# Shaping a minibinder against holo-[acyl-carrier-protein] synthase

The binder covers a largely helical surface of bacterial holo-[acyl-carrier-protein] synthase, where hydrophobic side chains lie among arginines and histidines, bordered by a glycine-rich loop and an acidic patch. Every structure and binding outcome here is computed rather than measured.

Target sequence: MIIGIGTDIVEIERIREMIARHGDHFLNRCFTPNEIEYAQRHRDSAVRFSGRWAAKEAVVKVLGTGFVQGITFHDIEVISLHTGQPTVQLSGEALQISQQLKIAEIKLTISHAREYATATAIGVSA

The starting 66-residue minibinder, our first lead: MRSLELFVERTDAVFIAFDLGIDLSRVPTSPEGGYDPYVDRAPLTVEVADDEAERRSRAVIERILR

This is the structural model for those sequences.
Amino acid sequence: MIIGIGTDIVEIERIREMIARHGDHFLNRCFTPNEIEYAQRHRDSAVRFSGRWAAKEAVVKVLGTGFVQGITFHDIEVISLHTGQPTVQLSGEALQISQQLKIAEIKLTISHAREYATATAIGVSA
Amino acid sequence: MRSLELFVERTDAVFIAFDLGIDLSRVPTSPEGGYDPYVDRAPLTVEVADDEAERRSRAVIERILR
């Protein structure tokens, strides 16, 4: 059963500008160490950071129909499976909200074009 | 003290808050906090102490929203 759906799209250059302006301060506030390591392995890391950004925003929209504020960027970690498929691991307030909503899993897909990255997240029940 | 009241795309609100040193927890993620998921917009209040602070804050906001 689908409990919630979220999507987001972001211009890659906006993420690139934030990284250029703030460096590690921006990266550490908005991404987990694993996400930073993943993105920095790629030739154009801003593309990968943009995909993770869109994914986190999409997941927030899946969870944002709840009544609780306090979700942080660290609460939502995008993890690549061995197949390369992205998945979501929740912690903290995001995990608690997902449990209140009876979400067993969040399905995630990430795509990008030359200028944009987008993600769609679907919260599903058991 | 005066404030600038914004209602902008959530990503814009986060970037503005970050550039102005506003705690990111002040950008809501839920309708209870004022986030409107239908249009993907969130409120952000920017406190400014005087005219010079207001001009600096508006320059940042304008750059982000451009």
């Amino acid at each position: 059963m689908i409990i919630g759906i979220g999507t987001d799209i972001v211009e890659i250059e906006r993420i690139r500008e934030m990284i250029a302006r703030h460096g590690d301060h921006f990266l550490n506030r908005c991404f987990t160490p694993n996400e930073i390591e993943y993105a920095q392995r790629h030739r154009d890391s801003a593309v990968r950071f943009s995909g993770r950004w869109a994914a986190k925003e999409a997941v927030v929209k899946v969870l944002g129909t709840g009544f609780v504020q306090g979700i942080t960027f660290h609460d939502i970690e995008v993890i690549s499976l061995h197949t390369g498929q992205p998945t979501v691991q929740l912690s903290g307030e995001a995990l608690q909200i997902s449990q209140q909503l009876k979400i067993a899993e969040i399905k995630l897909t990430i795509s990008h074009a030359r200028e944009y990255a987008t993600a769609t997240a679907i919260g599903v029940s058991a | 003290m005066r404030s600038l009241e914004l209602f902008v795309e959530r990503t814009d609100a986060v970037f503005i808050a970050f550039d102005l040193g506003i705690d990111l927890s002040r950008v809501p993620t839920s309708p209870e906090g004022g986030y409107d998921p239908y249009v993907d917009r969130a409120p952000l209040t920017v406190e400014v102490a005087d005219d010079e602070a207001e001009r600096r804050s508006r320059a940042v906001i304008e750059r982000i929203l451009r």

## Design 1: Pro31Leu + Ile64Leu

The binder's loop residue Pro31 grazes target Gly64 and Gly66, and its Ile64, in the second helix, grazes target Arg14. Do leucines make a difference?

Predicted binding is essentially unchanged, and the starting design stays. Leu31 finds no lasting contact, while Leu64 only brushes target Arg14 and Arg21.

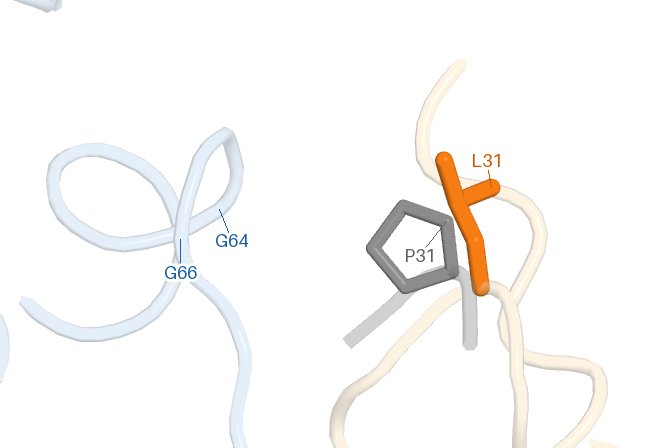
Pro31Leu near target Gly64 and Gly66, with the old side chain gray, the new one orange and target residues blue. Here and below, any dashes link polar atoms that lie close in one sampled model; the discussion ignores those that don't recur across predictions.

## Design 2: Asp12Asn + Ser25Asp

Asp12, in the binder's first helix, forms a salt bridge with target Arg14, while loop residue Ser25 has no regular partner. What does relocating a negative charge do?

Computed binding goes up, making this the current lead. Asn12 hydrogen-bonds to target Arg14, and binder Asp25 and Asp23 both gain salt bridges to target Arg29. These pairings plausibly help, though neither change is tested alone.

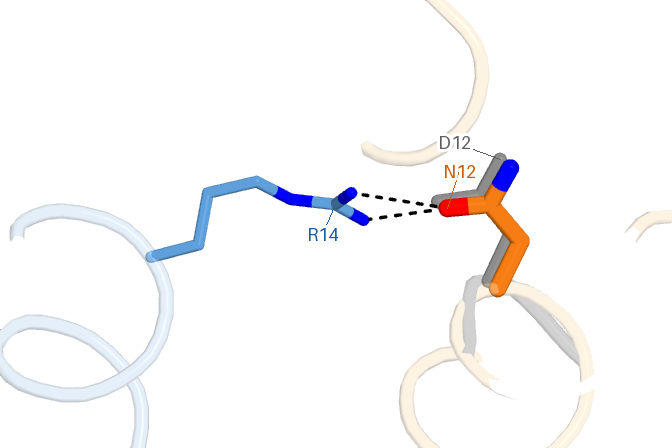
Asp12Asn beside target Arg14.

## Design 3: Phe18Glu

Phe18, in the binder's first helix, nestles against target Met18, His22, His25, Phe26 and Arg29. How does an acid fare among these neighbors?

It brings a large predicted loss and is dropped. Glu18 still touches target Met18, His22 and Phe26, hydrogen-bonds to His25 and pairs with Arg29. These bonds probably cannot repay the cost of stripping water from a carboxylate and losing a hydrophobic ring.

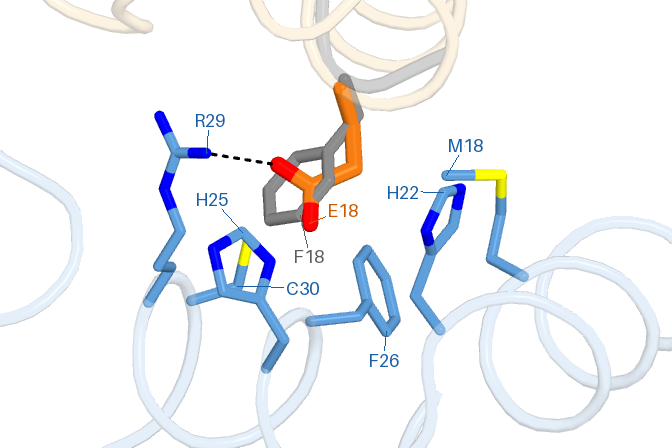
Phe18Glu among target Met18, His22, His25, Phe26 and Arg29.

## Design 4: Asp40Gly

The binder's loop residue Asp40 leans on target Lys61 in a salt bridge, but also sits near acidic Asp8 and Glu57. What happens without its side chain?

This design outperforms the current lead in silico and replaces it. Gly40 scarcely reaches target Lys61, and binder Tyr35 settles against target Gly64. Relief from charge repulsion likely outweighs the lost bridge, although glycine's flexibility may contribute.

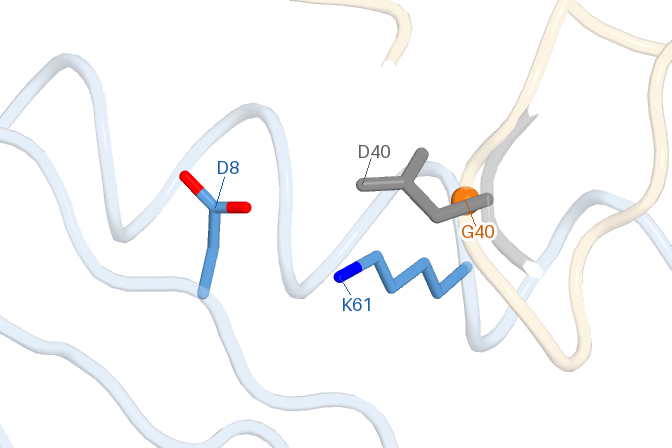
Asp40Gly near target Asp8 and Lys61.

## Design 5: Asp25Pro + Pro37Arg

In the binder's loop, Asp25 pairs with target Arg29 and Pro37 rests on target Gly64. What comes of gaining a proline in one place and losing one in another?

Predicted binding is weaker, so neither change is kept. Arg37 lies against target Lys61 and Gly64, but the binder shifts. Pro25 has no partner, and binder Asp23, Thr29 and Pro31 lose their hold on target Arg29, Val60 and Gly64, respectively. Either change could have unsettled the loop.

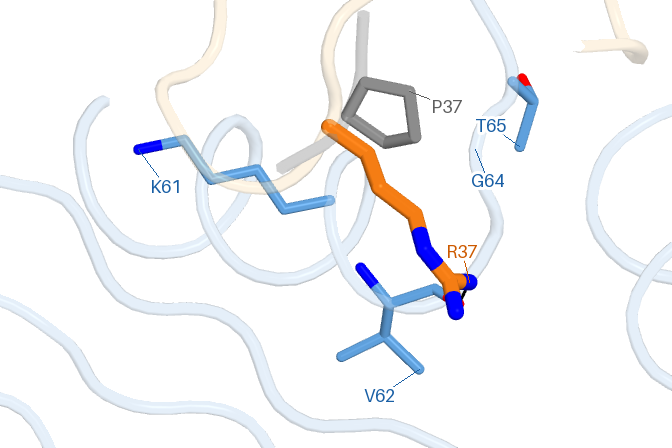
Pro37Arg near target Lys61, Val62, Gly64 and Thr65.

## Design 6: Arg63Leu

Arg63, in the binder's second helix, lies near another positive charge, target Arg21. Does neutralizing it matter?

Computed binding holds level, and the current lead stays. Leu63 makes no persistent contact, though binder Glu32 now meets target Phe67. Water may already screen the repulsion between the arginines.

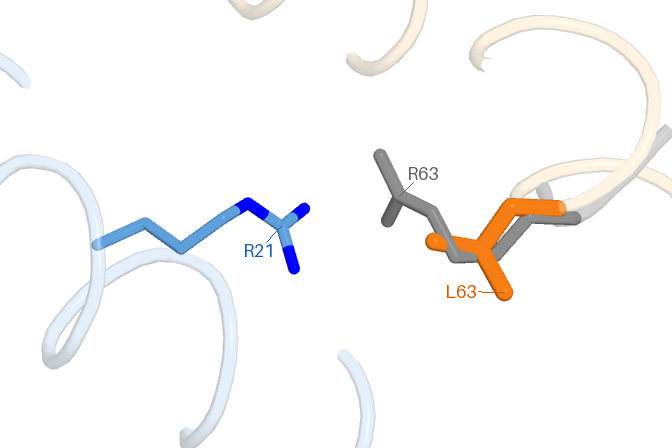
Arg63Leu near target Arg21.

## Design 7: Phe15Tyr + Phe18Trp

Phe15, in the binder's first helix, sits against target Arg14, Ile15, Met18, Phe26 and Trp53, a turn from binder Phe18 and its histidine-lined site. How do larger aromatics fare at both positions?

The pair is predicted to bind much worse and is discarded. Trp18 keeps the old contacts and hydrogen-bonds to target His22, but Tyr15 loses target Phe26. Binder Asn12 and Tyr35 also release target Arg14 and Gly64. Crowding is a possible cause, with each ring's share unknown.

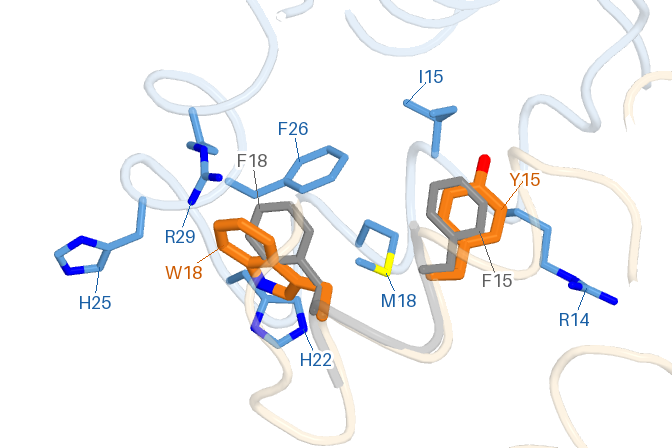
Phe15Tyr + Phe18Trp among target Arg14, Ile15, Met18, His22, His25, Phe26 and Arg29.

## Design 8: Phe18Asp + Pro37Ala

Binder Phe18 covers the patch around target Met18 and Phe26, and binder Pro37 touches target Gly64. What do shorter side chains do here?

The predicted loss is large, and the current lead stands. The binder cannot be placed reliably, so its new contacts are unknown. Design 3 makes the acid a suspect, but alanine may also loosen the loop.

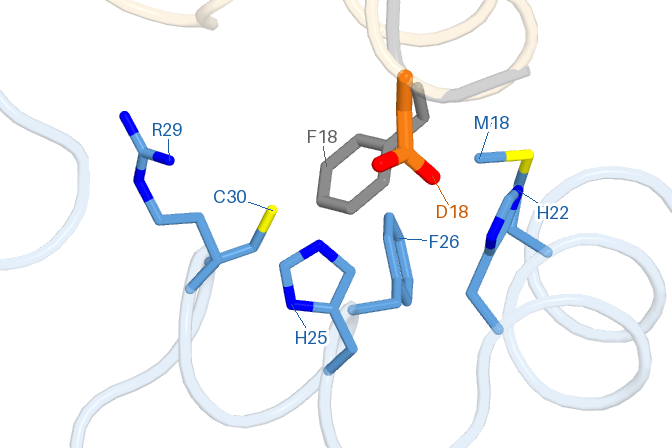
Phe18Asp, overlaid on the earlier design's pose, near target Met18, His22, His25, Phe26 and Arg29.

## Design 9: Phe15Trp

Binder Phe15 fills the space between target Arg14, Ile15, Met18, Phe26 and Trp53. How does tryptophan compare?

It underperforms in silico and is set aside. Trp15 reaches target Val10 but, like Tyr15, loses Phe26. The site appears to suit phenylalanine's shape better than a bulkier, partly polar ring.

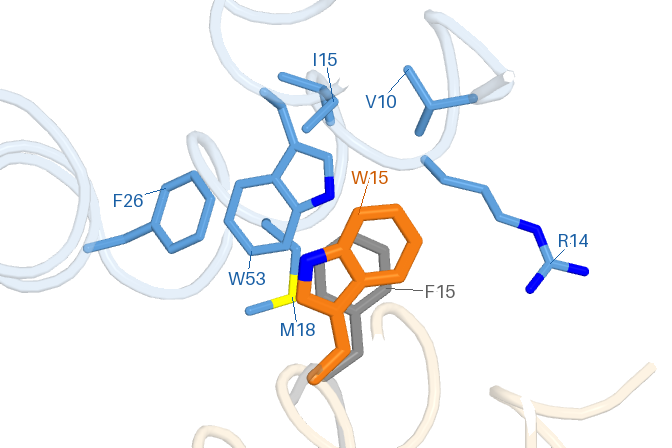
Phe15Trp among target Val10, Arg14, Ile15, Met18, Phe26 and Trp53.

## Design 10: Phe18Leu

Binder Phe18 spans target Met18, His22, His25, Phe26 and Arg29. What if an aliphatic side chain takes its place?

Predicted binding is about the same, and the current lead is retained. Leu18 keeps target Met18, His22 and Phe26, suggesting that nonpolar cover matters more than aromaticity. Binder Ile64 loses a backbone hydrogen bond to target Arg14, and binder Phe15 slips off target Phe26, so losing that contact may not fully explain design 9.

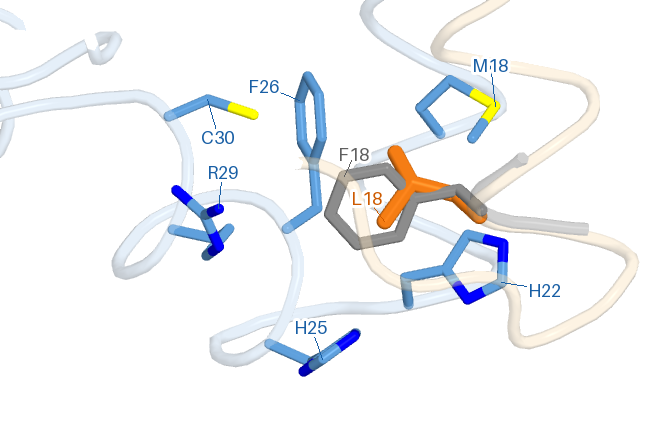
Phe18Leu among target Met18, His22, His25, Phe26 and Arg29.

## Design 11: Asp19Asn + Thr29His

Asp19, in the binder's first helix, pairs with target Arg21 and hydrogen-bonds to His22. The binder's loop residue Thr29 touches target Val60 and Ile71, bonding to the latter's backbone. How do other polar groups serve?

Computed binding goes down sharply, and both changes are dropped. Asn19 keeps target His22 but loses the salt bridge. His29 leaves target Val60, lying against Gln69 and Ile71 and bonding to the Gly70 and Ile71 backbone. Binder Pro31 and Tyr35 lift off target Gly64. The missing charge, a disturbed loop or both could be responsible.

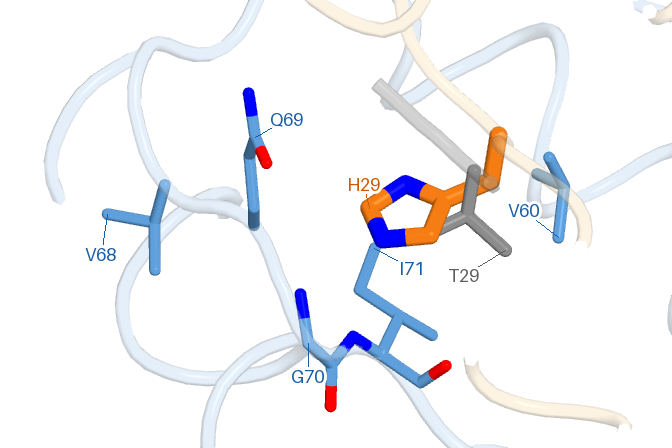
Thr29His near target Val60, Val68, Gln69, Gly70 and Ile71.

## Design 12: Pro31Ala + Pro37Phe

In the current lead, both loop prolines rest on target Gly64. What follows from replacing them together?

Predicted binding is far weaker, with no trustworthy placement of the binder, so the prolines stay. Proline restricts the backbone, and these may hold the loop in shape, though phenylalanine's bulk could also interfere.

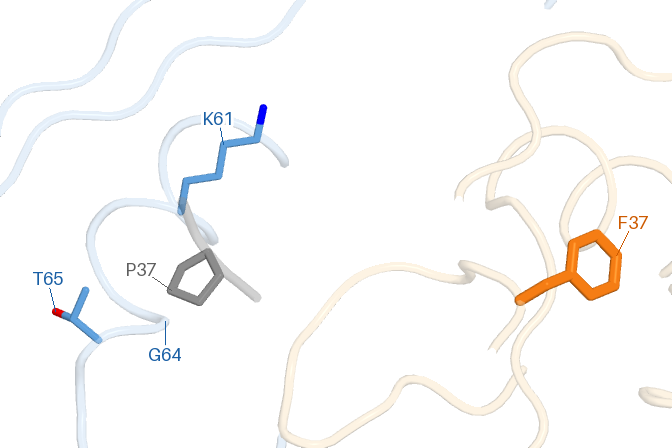
Pro37Phe, overlaid on the earlier design's pose, near target Lys61, Gly64 and Thr65.

## Design 13: Tyr38Arg + Val39Thr

In the binder's loop, Tyr38 skims target Thr65 and Val39 has no regular partner. Does making them more polar have an effect?

The result is a predicted gain, and this becomes the current lead. Neither new residue holds a contact with the target, so the contacts leave the gain unexplained.

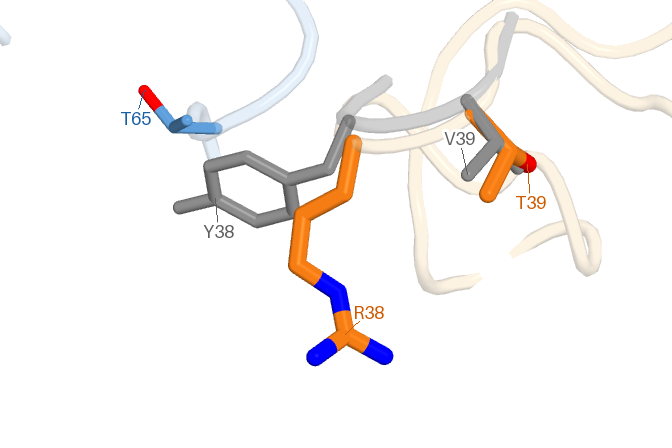
Tyr38Arg + Val39Thr near target Thr65.

## Design 14: Phe18Glu

Binder Phe18 still lies against target Met18, His22, His25, Phe26 and Arg29. How does glutamate fare in the updated binder?

It is predicted to bind worse and is not kept. Glu18 again bonds to target His25 and Arg29, while binder Asp25 loses its Arg29 bridge and binder Val14 leaves target Phe73. Besides being costly to bury, the acid may compete for the arginine.

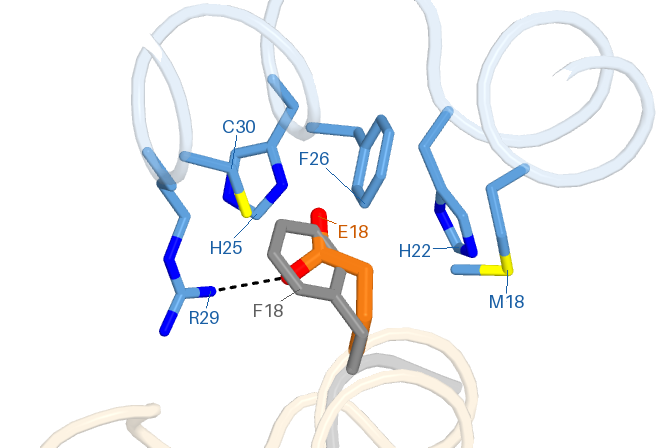
Phe18Glu beside target Met18, His22, His25, Phe26 and Arg29.

## Design 15: Phe18Trp + Asp25Glu

Binder Phe18 and Asp25 both meet target Arg29, one by packing and one by charge. What does enlarging each do?

The design underperforms in silico, leaving the current lead in place. Trp18 again adds a hydrogen bond to target His22, but Glu25 forms no lasting bridge, and binder Glu9 approaches acidic target Asp8. Aspartate's shorter reach may suit this spot, though tryptophan could equally be the cause.

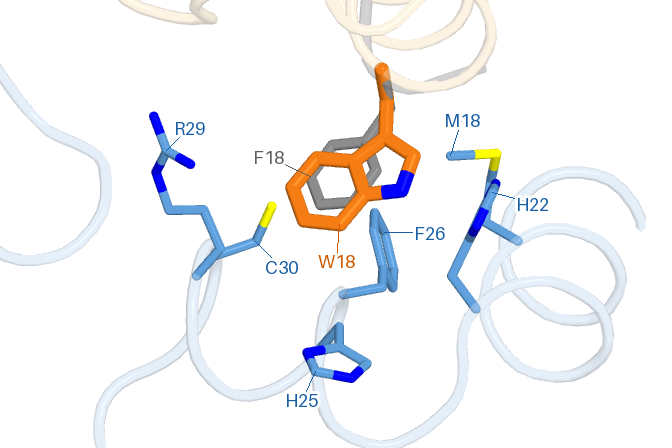
Phe18Trp among target Met18, His22, His25, Phe26 and Arg29.

## Design 16: Val14Met + Leu24Tyr

Val14, in the binder's first helix, touches target Trp53 and Phe73, and loop residue Leu24 touches target Arg29 and Phe73. How does extra bulk fare here?

Computed binding hardly moves, and neither change is adopted. Met14 keeps both partners. Tyr24 trades packing against target Phe73 for hydrogen bonds to the Arg29 and Phe73 backbone and the Arg29 side chain. Binder Phe18 reaches target Cys30, while binder Glu9 nears target Asp8 and Glu57. Gains and costs may cancel.

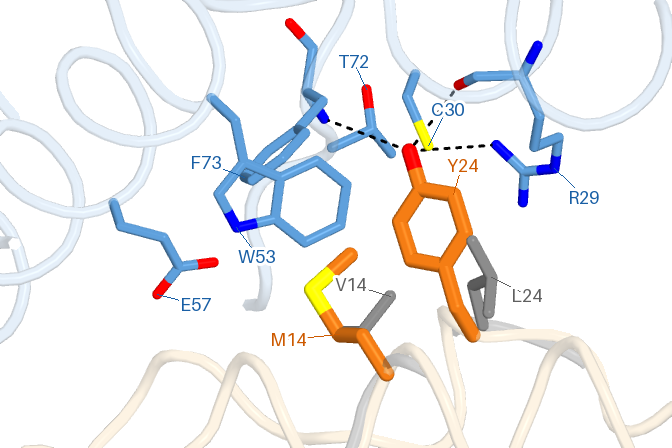
Val14Met + Leu24Tyr near target Arg29, Cys30, Trp53, Glu57 and Phe73.

## Design 17: Pro43Thr

Pro43 lies in the binder's second strand, with no regular target contact. Does threonine there change anything?

Predicted binding is stronger, and this design becomes the current lead. Thr43 also stays clear of the target, and binder Glu9 even nears acidic target Asp8, so contacts offer no explanation. Threonine suits strands better than proline does and may steady the fold.

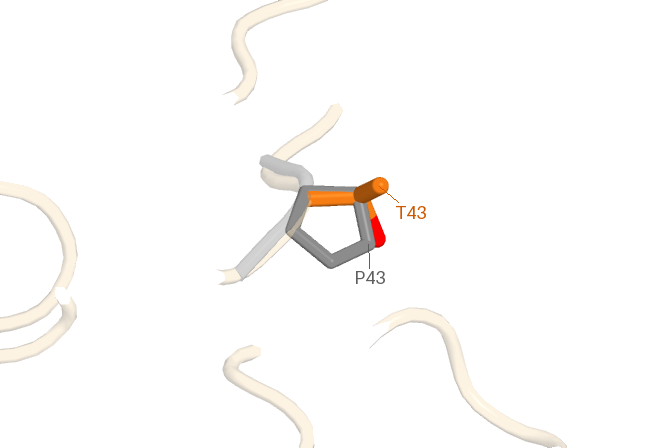
Pro43Thr, with no target residue close enough to draw.

## Design 18: Phe18Ser + Asp25Gln

Binder Phe18 covers target Met18, Phe26 and their neighbors, while binder Asp25 pairs with target Arg29. What do neutral polar residues offer?

They bring a large predicted loss and are left out. Ser18 touches target Met18 and hydrogen-bonds to Arg21 and His22 but abandons Phe26. Gln25 merely brushes target Arg29, and binder Leu24 loses it. Reduced hydrophobic cover and the missing bridge may both contribute.

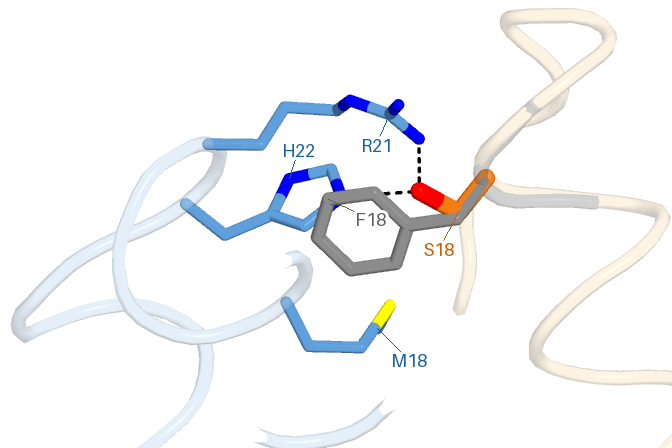
Phe18Ser near target Met18, Arg21 and His22, with the old binder overlaid on the new pose.

## What this target wants from a binder

The best overall is design 17, carrying Asp12Asn + Ser25Asp + Tyr38Arg + Val39Thr + Asp40Gly + Pro43Thr. It is predicted to bind far better than the starting design, with a confidently modelled interface.

Its sequence: MRSLELFVERTNAVFIAFDLGIDLDRVPTSPEGGYDPRTGRATLTVEVADDEAERRSRAVIERILR

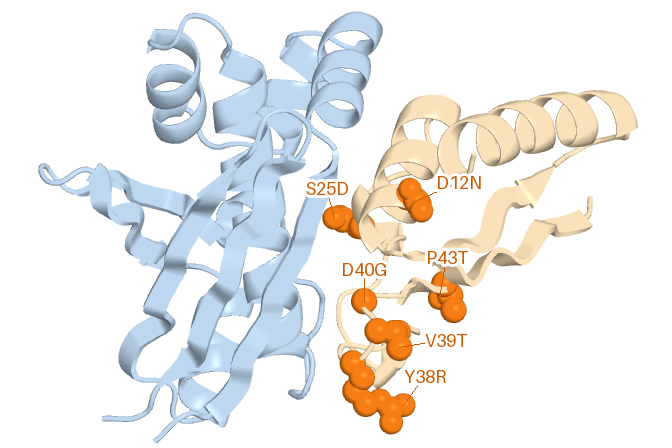
The final complex, with the target pale blue, the binder pale orange and the changed side chains as orange spheres.

The predictions favor a hydrophobic core on the binder's first helix: phenylalanine at 15 against target Ile15, Met18 and Trp53, and phenylalanine or leucine at 18 against target Met18 and Phe26. Binder Thr11 and Val14 add cover on target Trp53, and Arg10 pairs with target Glu57, though positions 10 and 11 are never varied.

Around this core, the favored designs place aspartates at binder 19, facing target Arg21, and at 23 and 25, facing target Arg29. Neutral Asn12 suffices beside target Arg14. They keep binder Thr29, Pro31 and Pro37 along the target's glycine-rich loop, although the evidence for these residues comes from paired changes. Polar residues at binder 38 and 39 and threonine at 43 bring predicted gains without direct contact.

The predictions argue against an acid at binder 40, near target Asp8 and Glu57, a larger ring at 15, and charged or small polar side chains at 18, even when they add hydrogen bonds.